User: The target is a ribbon-helix-helix domain-containing protein from Alphaproteobacteria: MLNLDDAKLEKHSVTIAGHRTSISLEKGFWRHLRRLAKEQDLSMNELVRLIDEARTGSLSGALRAFVLQSLEKAQ

The starting nanobody is: EVQLVESGGGVVQPGGSLRLSCAASGFTLSSYPMYWYRQAAGIERELIASILVNPQTLYVKSVKGRFTISRDNSENTMYLQMNSLRAEDTGLYYCATKGKNASDSGGPGHWGQGTLVTVSS

Predicted structure:
């Protein structure tokens, strides 16, 4: 069953290096980012900062790619 | 007591390769995010690579495609394979981990002493 509620775009603020940044991602991606942060014993802010420092494109795109890659490795 | 000891630094020509090692003691390396930082003269330490617990890897743009982070859990050791080295890669290389009880403000709580990499013709 396709869960269309996960496609809802949600805007959340995170703090990166002392500065608040607003990020819009689909609800399903926020759920997985929270899970991944917990698995690493990292706060959401710490995880997002690591991804922000590694990105070459948009932060939202990098966050989605990070989640996608994590799910592919879980197979 | 947590200890991190880097080794493998040296002098190399541009285009060359080096492999750095980070031996960990006092904790299980694979249970925590691990990081490589570098520090060039006149610049603050900068994060260059991370290996997470699951174990996804992340690289900053300047080293992506040239550097590879890995770990050997049986030896409790992390590695940084550095290929296609450039003069701008010269600096002191540190391994690091967050450690326990770190605040959400972030940086690593445990550092090695560093190993020097010099890239010069």
């Amino acid at each position: 069953m396709l869960n269309l509620d996960d496609a809802k775009l949600e805007k959340h603020s995170v703090t990166i290096a002392g500065h608040r940044t607003s990020i819009s991602l689909e609800k399903g991606f926020w759920r997985h980012l929270r899970r991944l942060a917990k698995e690493q014993d990292l706060s959401m802010n710490e995880l997002v900062r690591l991804i922000d420092e590694a990105r070459t494109g948009s932060l939202s795109g990098a966050l989605r790619a990070f989640v996608l890659q994590s799910l592919e490795k879980a197979q | 007591e947590v200890q991190l000891v880097e080794s493998g630094g040296g002098v190399v020509q541009p285009g060359g390769s080096l492999r750095l090692s980070c031996a960990a003691s006092g904790f299980t390396l694979s249970s925590y995010p691990m990081y490589w930082y570098r520090q060039a003269a006149g610049i603050e330490r900068e994060l260059i690579a991370s290996i997470l617990v699951n174990p996804q890897t992340l690289y900053v743009k300047s080293v992506k495609g040239r550097f590879t982070i890995s770990r050997d859990n049986s030896e409790n050791t992390m590695y940084l394979q550095m290929n296609s080295l450039r003069a701008e890669d010269t600096g002191l290389y540190y391994c690091a981990t967050k450690g326990k009880n770190a605040s959400d403000s972030g940086g690593p709580g445990h550092w090695g002493q560093g190993t020097l990499v010099t890239v010069s013709s």

Where do they meet?

Expert: Mostly on the target's helices. The nanobody's CDR2 covers target Q40 and a hydrophobic patch at L50, A54 and F66, while CDR3 lies by the target's acidic D41 and E46. All structures and binding outcomes here are predicted, not measured. Numbering runs sequentially along each chain, not by an antibody scheme.

User: What do S103R, D104N and G107D do in the nanobody?

Expert: This step is predicted to be neutral, so the starting design remains the running best. Neither R103 nor D107 finds a lasting partner, and N104 only grazes the target, as D104 did.

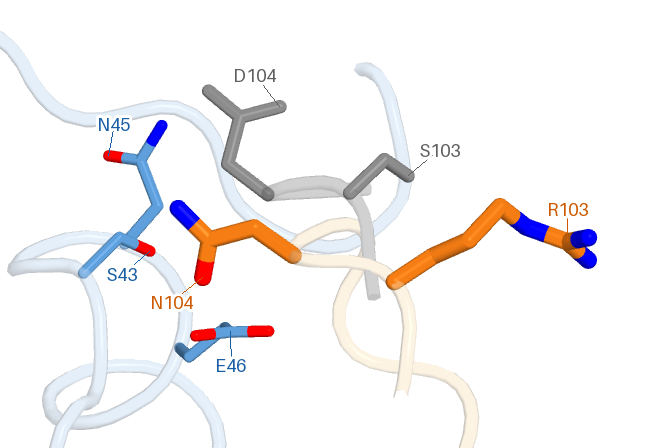
D104N and S103R near target S43, N45 and E46, with old side chains gray, new ones orange and target residues blue. Here and below, any dashes link polar atoms that lie close in one sampled model; only those that persist from model to model count as bonds in the text.

User: What about L52H, K98S and G107D?

Expert: By the model, binding becomes far less likely. L52 rested against target Q40 and F66, and K98 formed a salt bridge with target E46. Losing either could matter, but the variant cannot be placed reliably, so its new contacts are unknown.

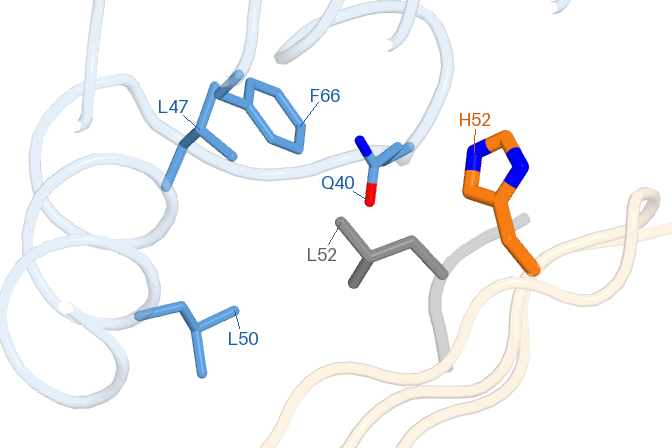
L52H beside target Q40, L47, L50 and F66.

User: And P55L, Q56Y and L58S?

Expert: They are predicted to be strongly deleterious, with no dependable complex. Q56 hydrogen-bonded to the backbone of target F66, and L58 covered the hydrophobic patch. A small, polar serine probably covers it poorly, though that substitution is not isolated.

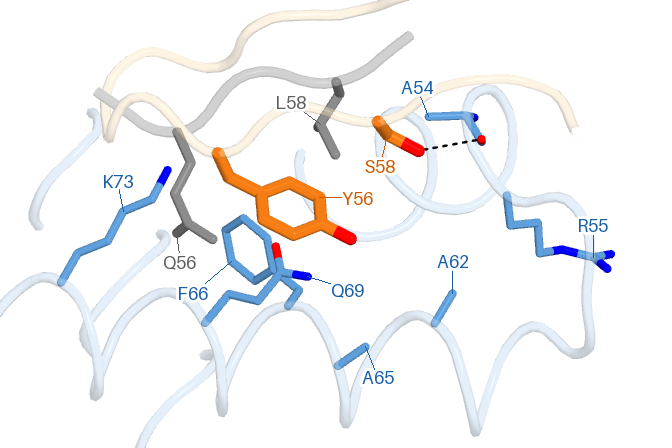
Q56Y and L58S near target A54, F66, Q69 and K73.

User: How do S50L, L52F and N54M fare?

Expert: This variant is less likely to bind, by the model, and its placement is uncertain. S50 and N54 made only light contact on either side of L52, so bulkier side chains may crowd this stretch.

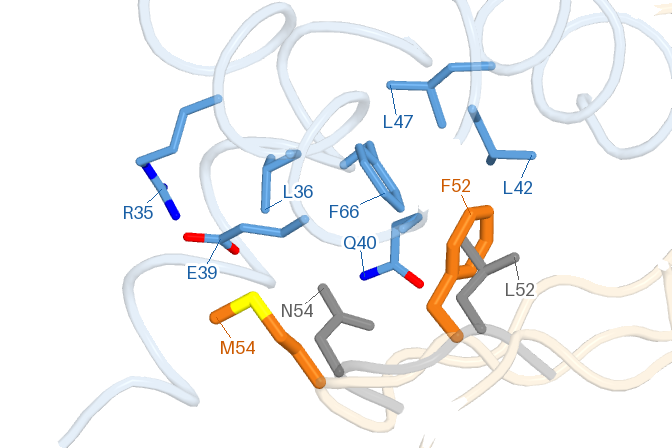
L52F and N54M near target L36, Q40 and F66.

User: What of S50P, P55I and G106N?

Expert: The prediction is strongly deleterious, with no trustworthy arrangement. None of the replaced residues had substantial target contact, so contacts don't explain it. Adding and removing prolines might reshape CDR2.

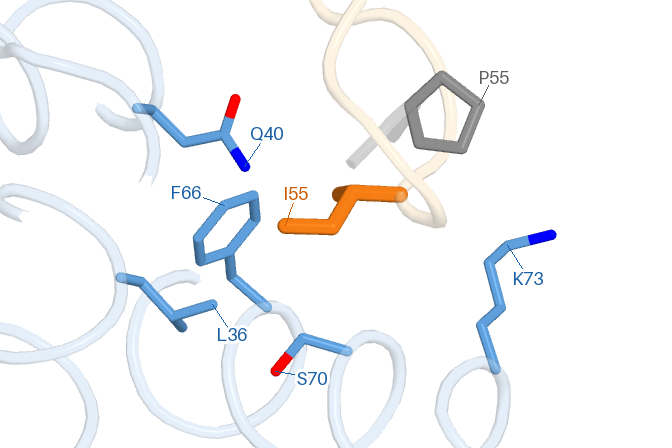
P55I near target L36, F66, S70 and K73.

User: And V53I with P55G?

Expert: The pair is predicted to be beneficial and becomes the running best. I53 keeps valine's backbone hydrogen bond to target Q40, and N54 now lies against Q40 and bonds to it through its own backbone. Q56 switches its hydrogen bond from target F66 to S70, while L58 slips off F66. Glycine's flexibility may let the loop resettle, but isoleucine could contribute too.

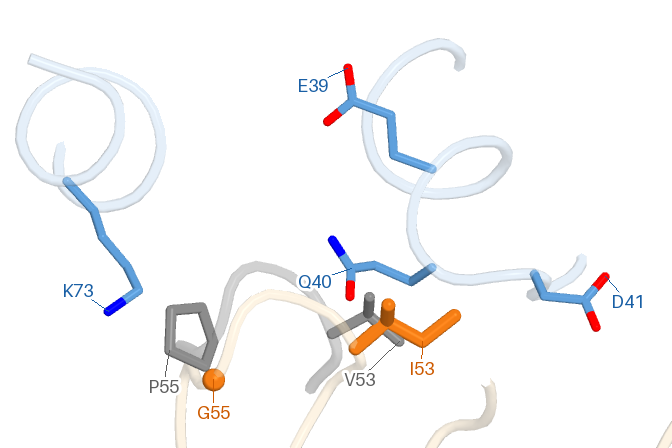
V53I and P55G near target E39, Q40, D41 and K73.

User: From there, Y32V and Y59D?

Expert: Binding is about as likely as before, by the model, and neither is kept. Both tyrosines only skimmed the target. V32 loses that touch and D59 retains it, suggesting neither ring is essential.

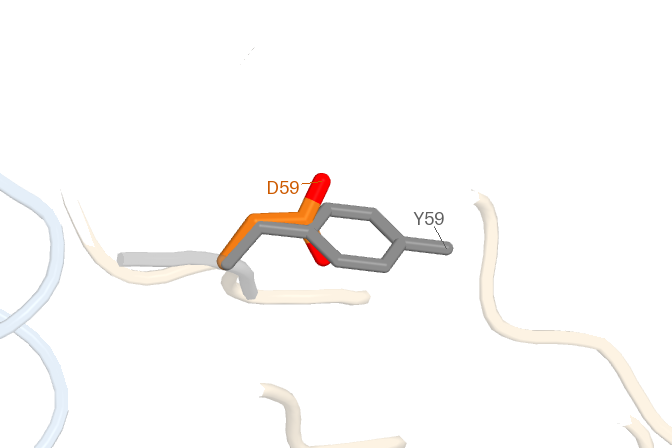
Y59D, with no target residue close enough to be drawn.

User: What about P33L, L52V and Y59W?

Expert: This step is predicted to be strongly deleterious and yields no reliable structure. P33 sat against target L42, and L52 reached target F66. The shorter valine may fail to reach, though the other substitutions could share the blame.

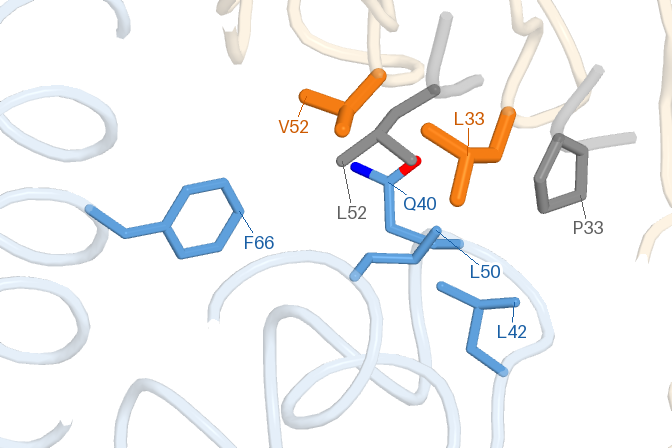
L52V and P33L near target Q40, L42, L50 and F66.

User: And N54R, G55Y and Y59V?

Expert: The model makes binding far less likely. R54 gains a salt bridge to target E39, and Y55 a backbone hydrogen bond to target K73, but N54's hold on target Q40 is gone. The new bonds apparently do not compensate.

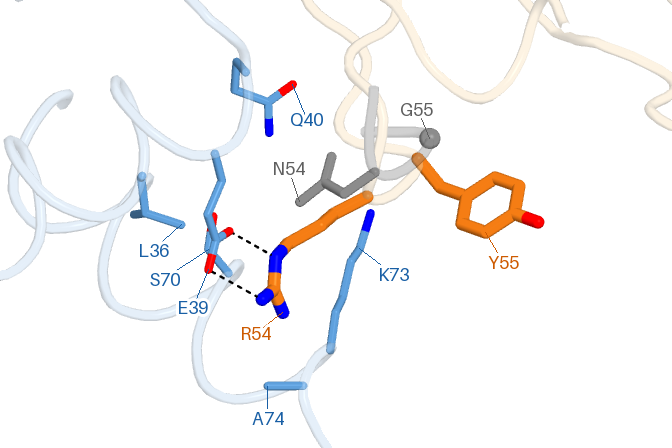
N54R and G55Y near target E39, Q40, S70 and K73.

User: How about Y32A, I53V and D104I?

Expert: Together they are predicted to be deleterious. I104 cannot make aspartate's hydrogen bond to target S43. V53 still holds target Q40, but N54 lets go despite G55 remaining, which hints that isoleucine helps position its neighbour.

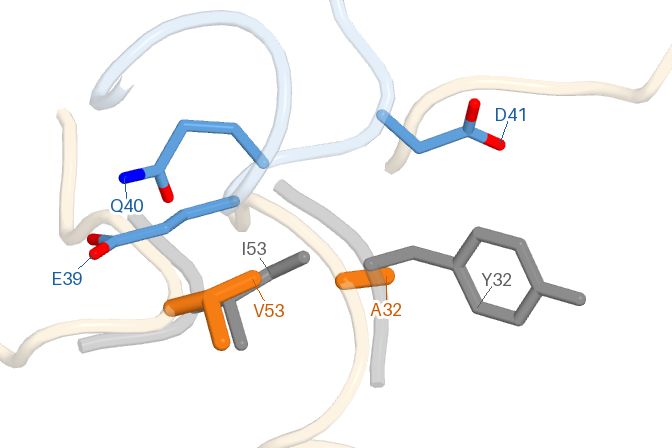
I53V and Y32A near target E39, Q40 and D41.

User: What do K98N, A102S and S103R do?

Expert: They make binding more likely, by the model, and are carried forward. K98's salt bridge to target E46 disappears, while R103 forms one with target D41 and hydrogen-bonds to its backbone. D104 also no longer sits close to the like charge of target E46. R103 found no partner earlier with K98 present, so removing the lysine may make room.

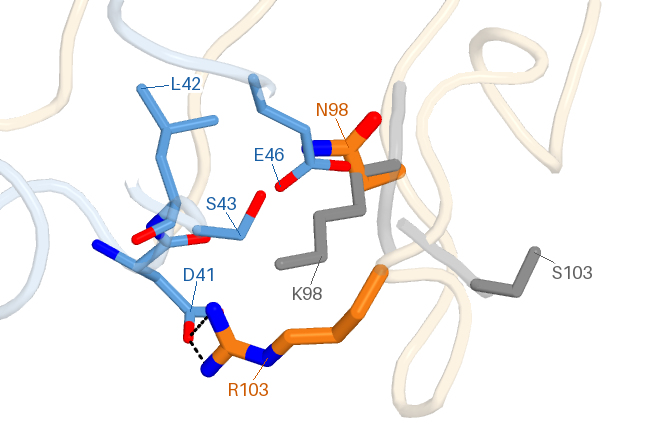
K98N and S103R near target D41, L42, S43 and E46.

User: And Y32R, G106F and G107D?

Expert: This step is predicted to be beneficial, giving a new running best. Where glycine had no stable contact, F106 lies across target N45, E46 and R49, whose side-chain carbons can support a ring. R32 and D107 have no steady target partner, so phenylalanine is the plausible, though unisolated, contributor.

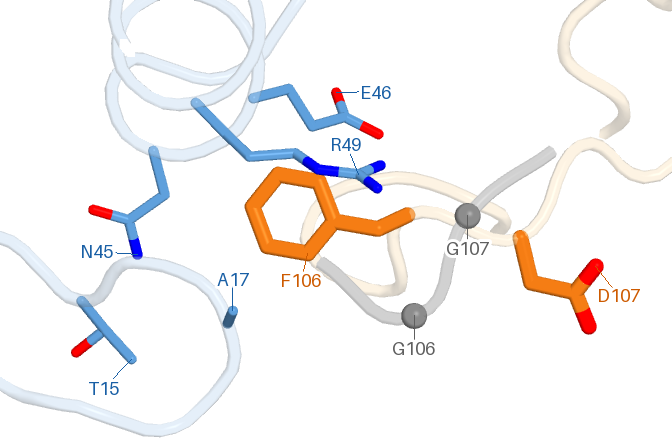
G106F and G107D near target N45, E46 and R49.

User: What of P33M, Y59R and S102R?

Expert: A strongly deleterious effect is predicted. M33 reaches target Q40 as well as L42, and R102 pairs with target E46, yet N54 stops resting against Q40. Methionine may intrude on CDR2's fit there.

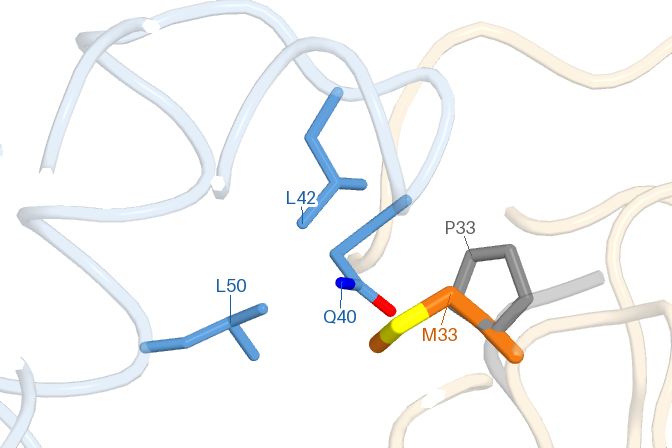
P33M beside target Q40, L42 and L50.

User: And Y59R, D104T and F106K?

Expert: These come out neutral in the prediction, and the running best stands. K106 loses most of the ring's contact, but T104 trades a hydrogen bond with target S43 for one with E46, which the nanobody's S105 backbone also engages. Those bonds may offset the loss.

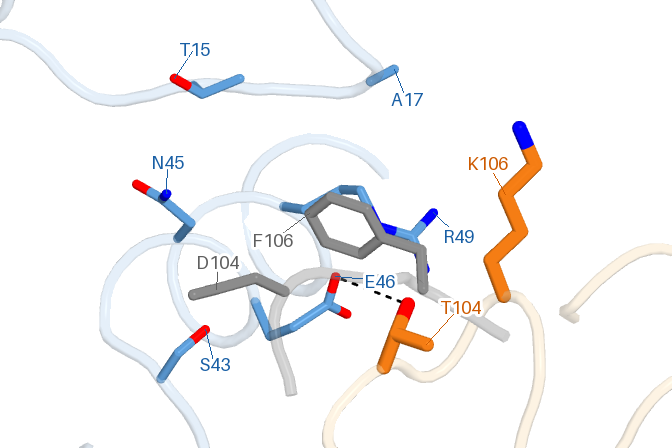
F106K and D104T near target S43, N45, E46 and R49.

User: How does I53H with R103V fare?

Expert: It is far less likely to bind, by the model. V103 gives up the salt bridge to target D41. H53 keeps its contact with target Q40, but N54 detaches, as it did with valine at 53. Either loss could be responsible.

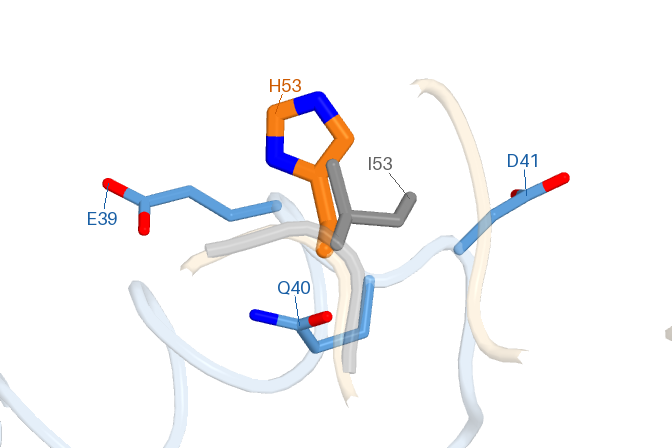
I53H near target E39, Q40 and D41.

User: What about I53Y, N54K and Y59M?

Expert: They are predicted to be strongly deleterious, leaving the binding geometry unresolved. I53 and N54 both held target Q40. Although their hydrogen bonds use the backbone, larger side chains could push it out of line.

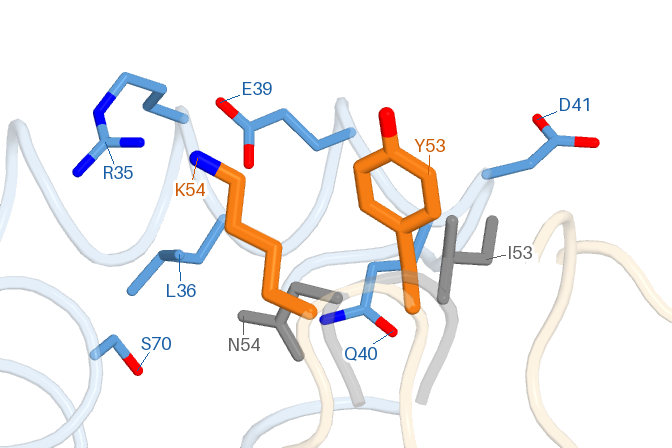
I53Y and N54K near target L36, E39, Q40 and D41.

User: And S50I, G55Q and Y59L?

Expert: By the model, the chance of binding falls. I50 presses against the target's L50, which serine only brushed, while Q55 and L59 stay peripheral. The contacts don't account for the decline.

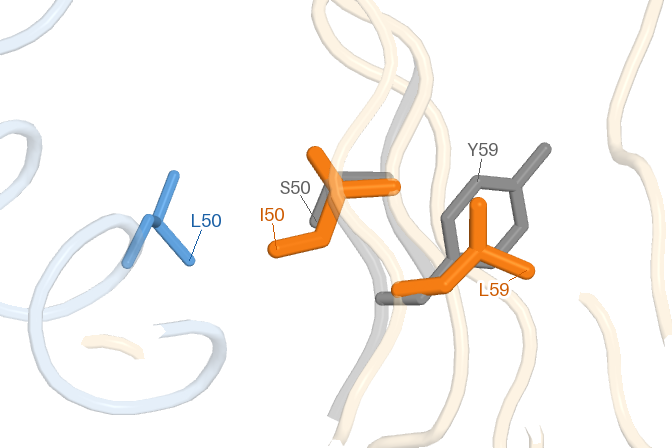
S50I and Y59L with target L50.

User: What do L52D, Y59F and R103Y do?

Expert: The predicted effect is strongly deleterious, and no credible complex emerges. Aspartate would bring a charge to where leucine met target F66, and tyrosine cannot replace arginine's salt bridge to target D41. Both are plausible costs.

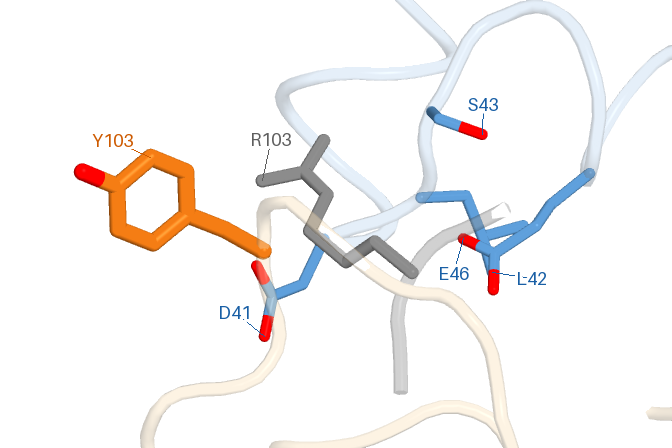
R103Y, laid onto the earlier design's pose, near target D41, L42, S43 and E46.

User: And G55Y, Y59V and D104Y?

Expert: This step is predicted to be deleterious. Y104 leans on target S43 without aspartate's hydrogen bond, and Y55 and V59 make only glancing contact. The missing bond or lost glycine flexibility may explain it.

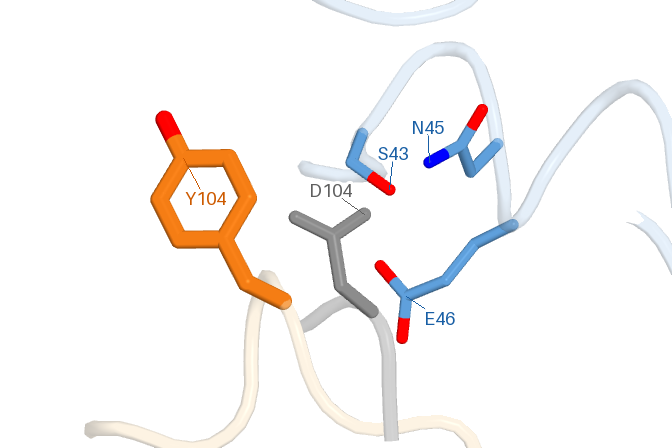
D104Y near target S43, N45 and E46.

User: Which design is best overall?

Expert: The one carrying Y32R, V53I, P55G, K98N, A102S, S103R, G106F and G107D. By the model, it is far more likely to bind than the start, with a confidently predicted interface.

Its sequence is: EVQLVESGGGVVQPGGSLRLSCAASGFTLSSRPMYWYRQAAGIERELIASILINGQTLYVKSVKGRFTISRDNSENTMYLQMNSLRAEDTGLYYCATNGKNSRDSFDPGHWGQGTLVTVSS

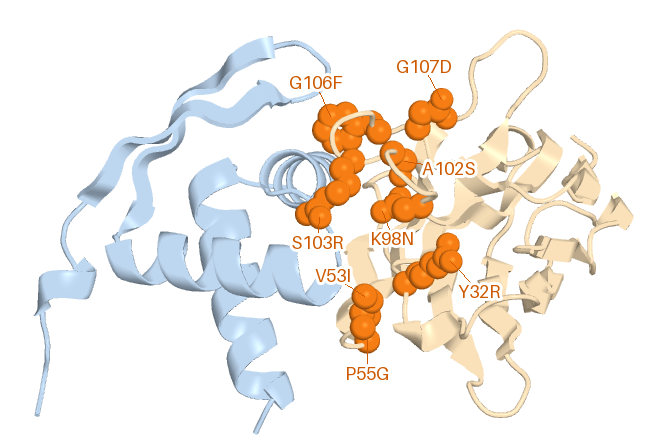
The whole final complex, target pale blue and nanobody pale orange, with side chains that differ from the start as orange spheres.

User: What does this target want from a binder?

Expert: The predictions favor a closely fitted CDR2: I53 and N54 with backbone bonds to target Q40, glycine at 55, and a polar Q56 bonding to target S70. The nanobody's Y35, L52 and L58 cover the hydrophobic patch, its compact P33 meets target L42, and framework V60 and K61 rest on target E53 and T56.

In CDR3, they favor arginine at 103 for target D41, a small hydrogen-bonding residue at 104, and phenylalanine at 106, though lysine there fares similarly in a variant with T104.

They disfavor replacing L52, enlarging positions 33, 50, 54 or 55, putting a ring at 53, and removing R103, although all of these were seen only alongside other substitutions. Extra salt bridges are not predicted to rescue designs whose hold on target Q40 loosens.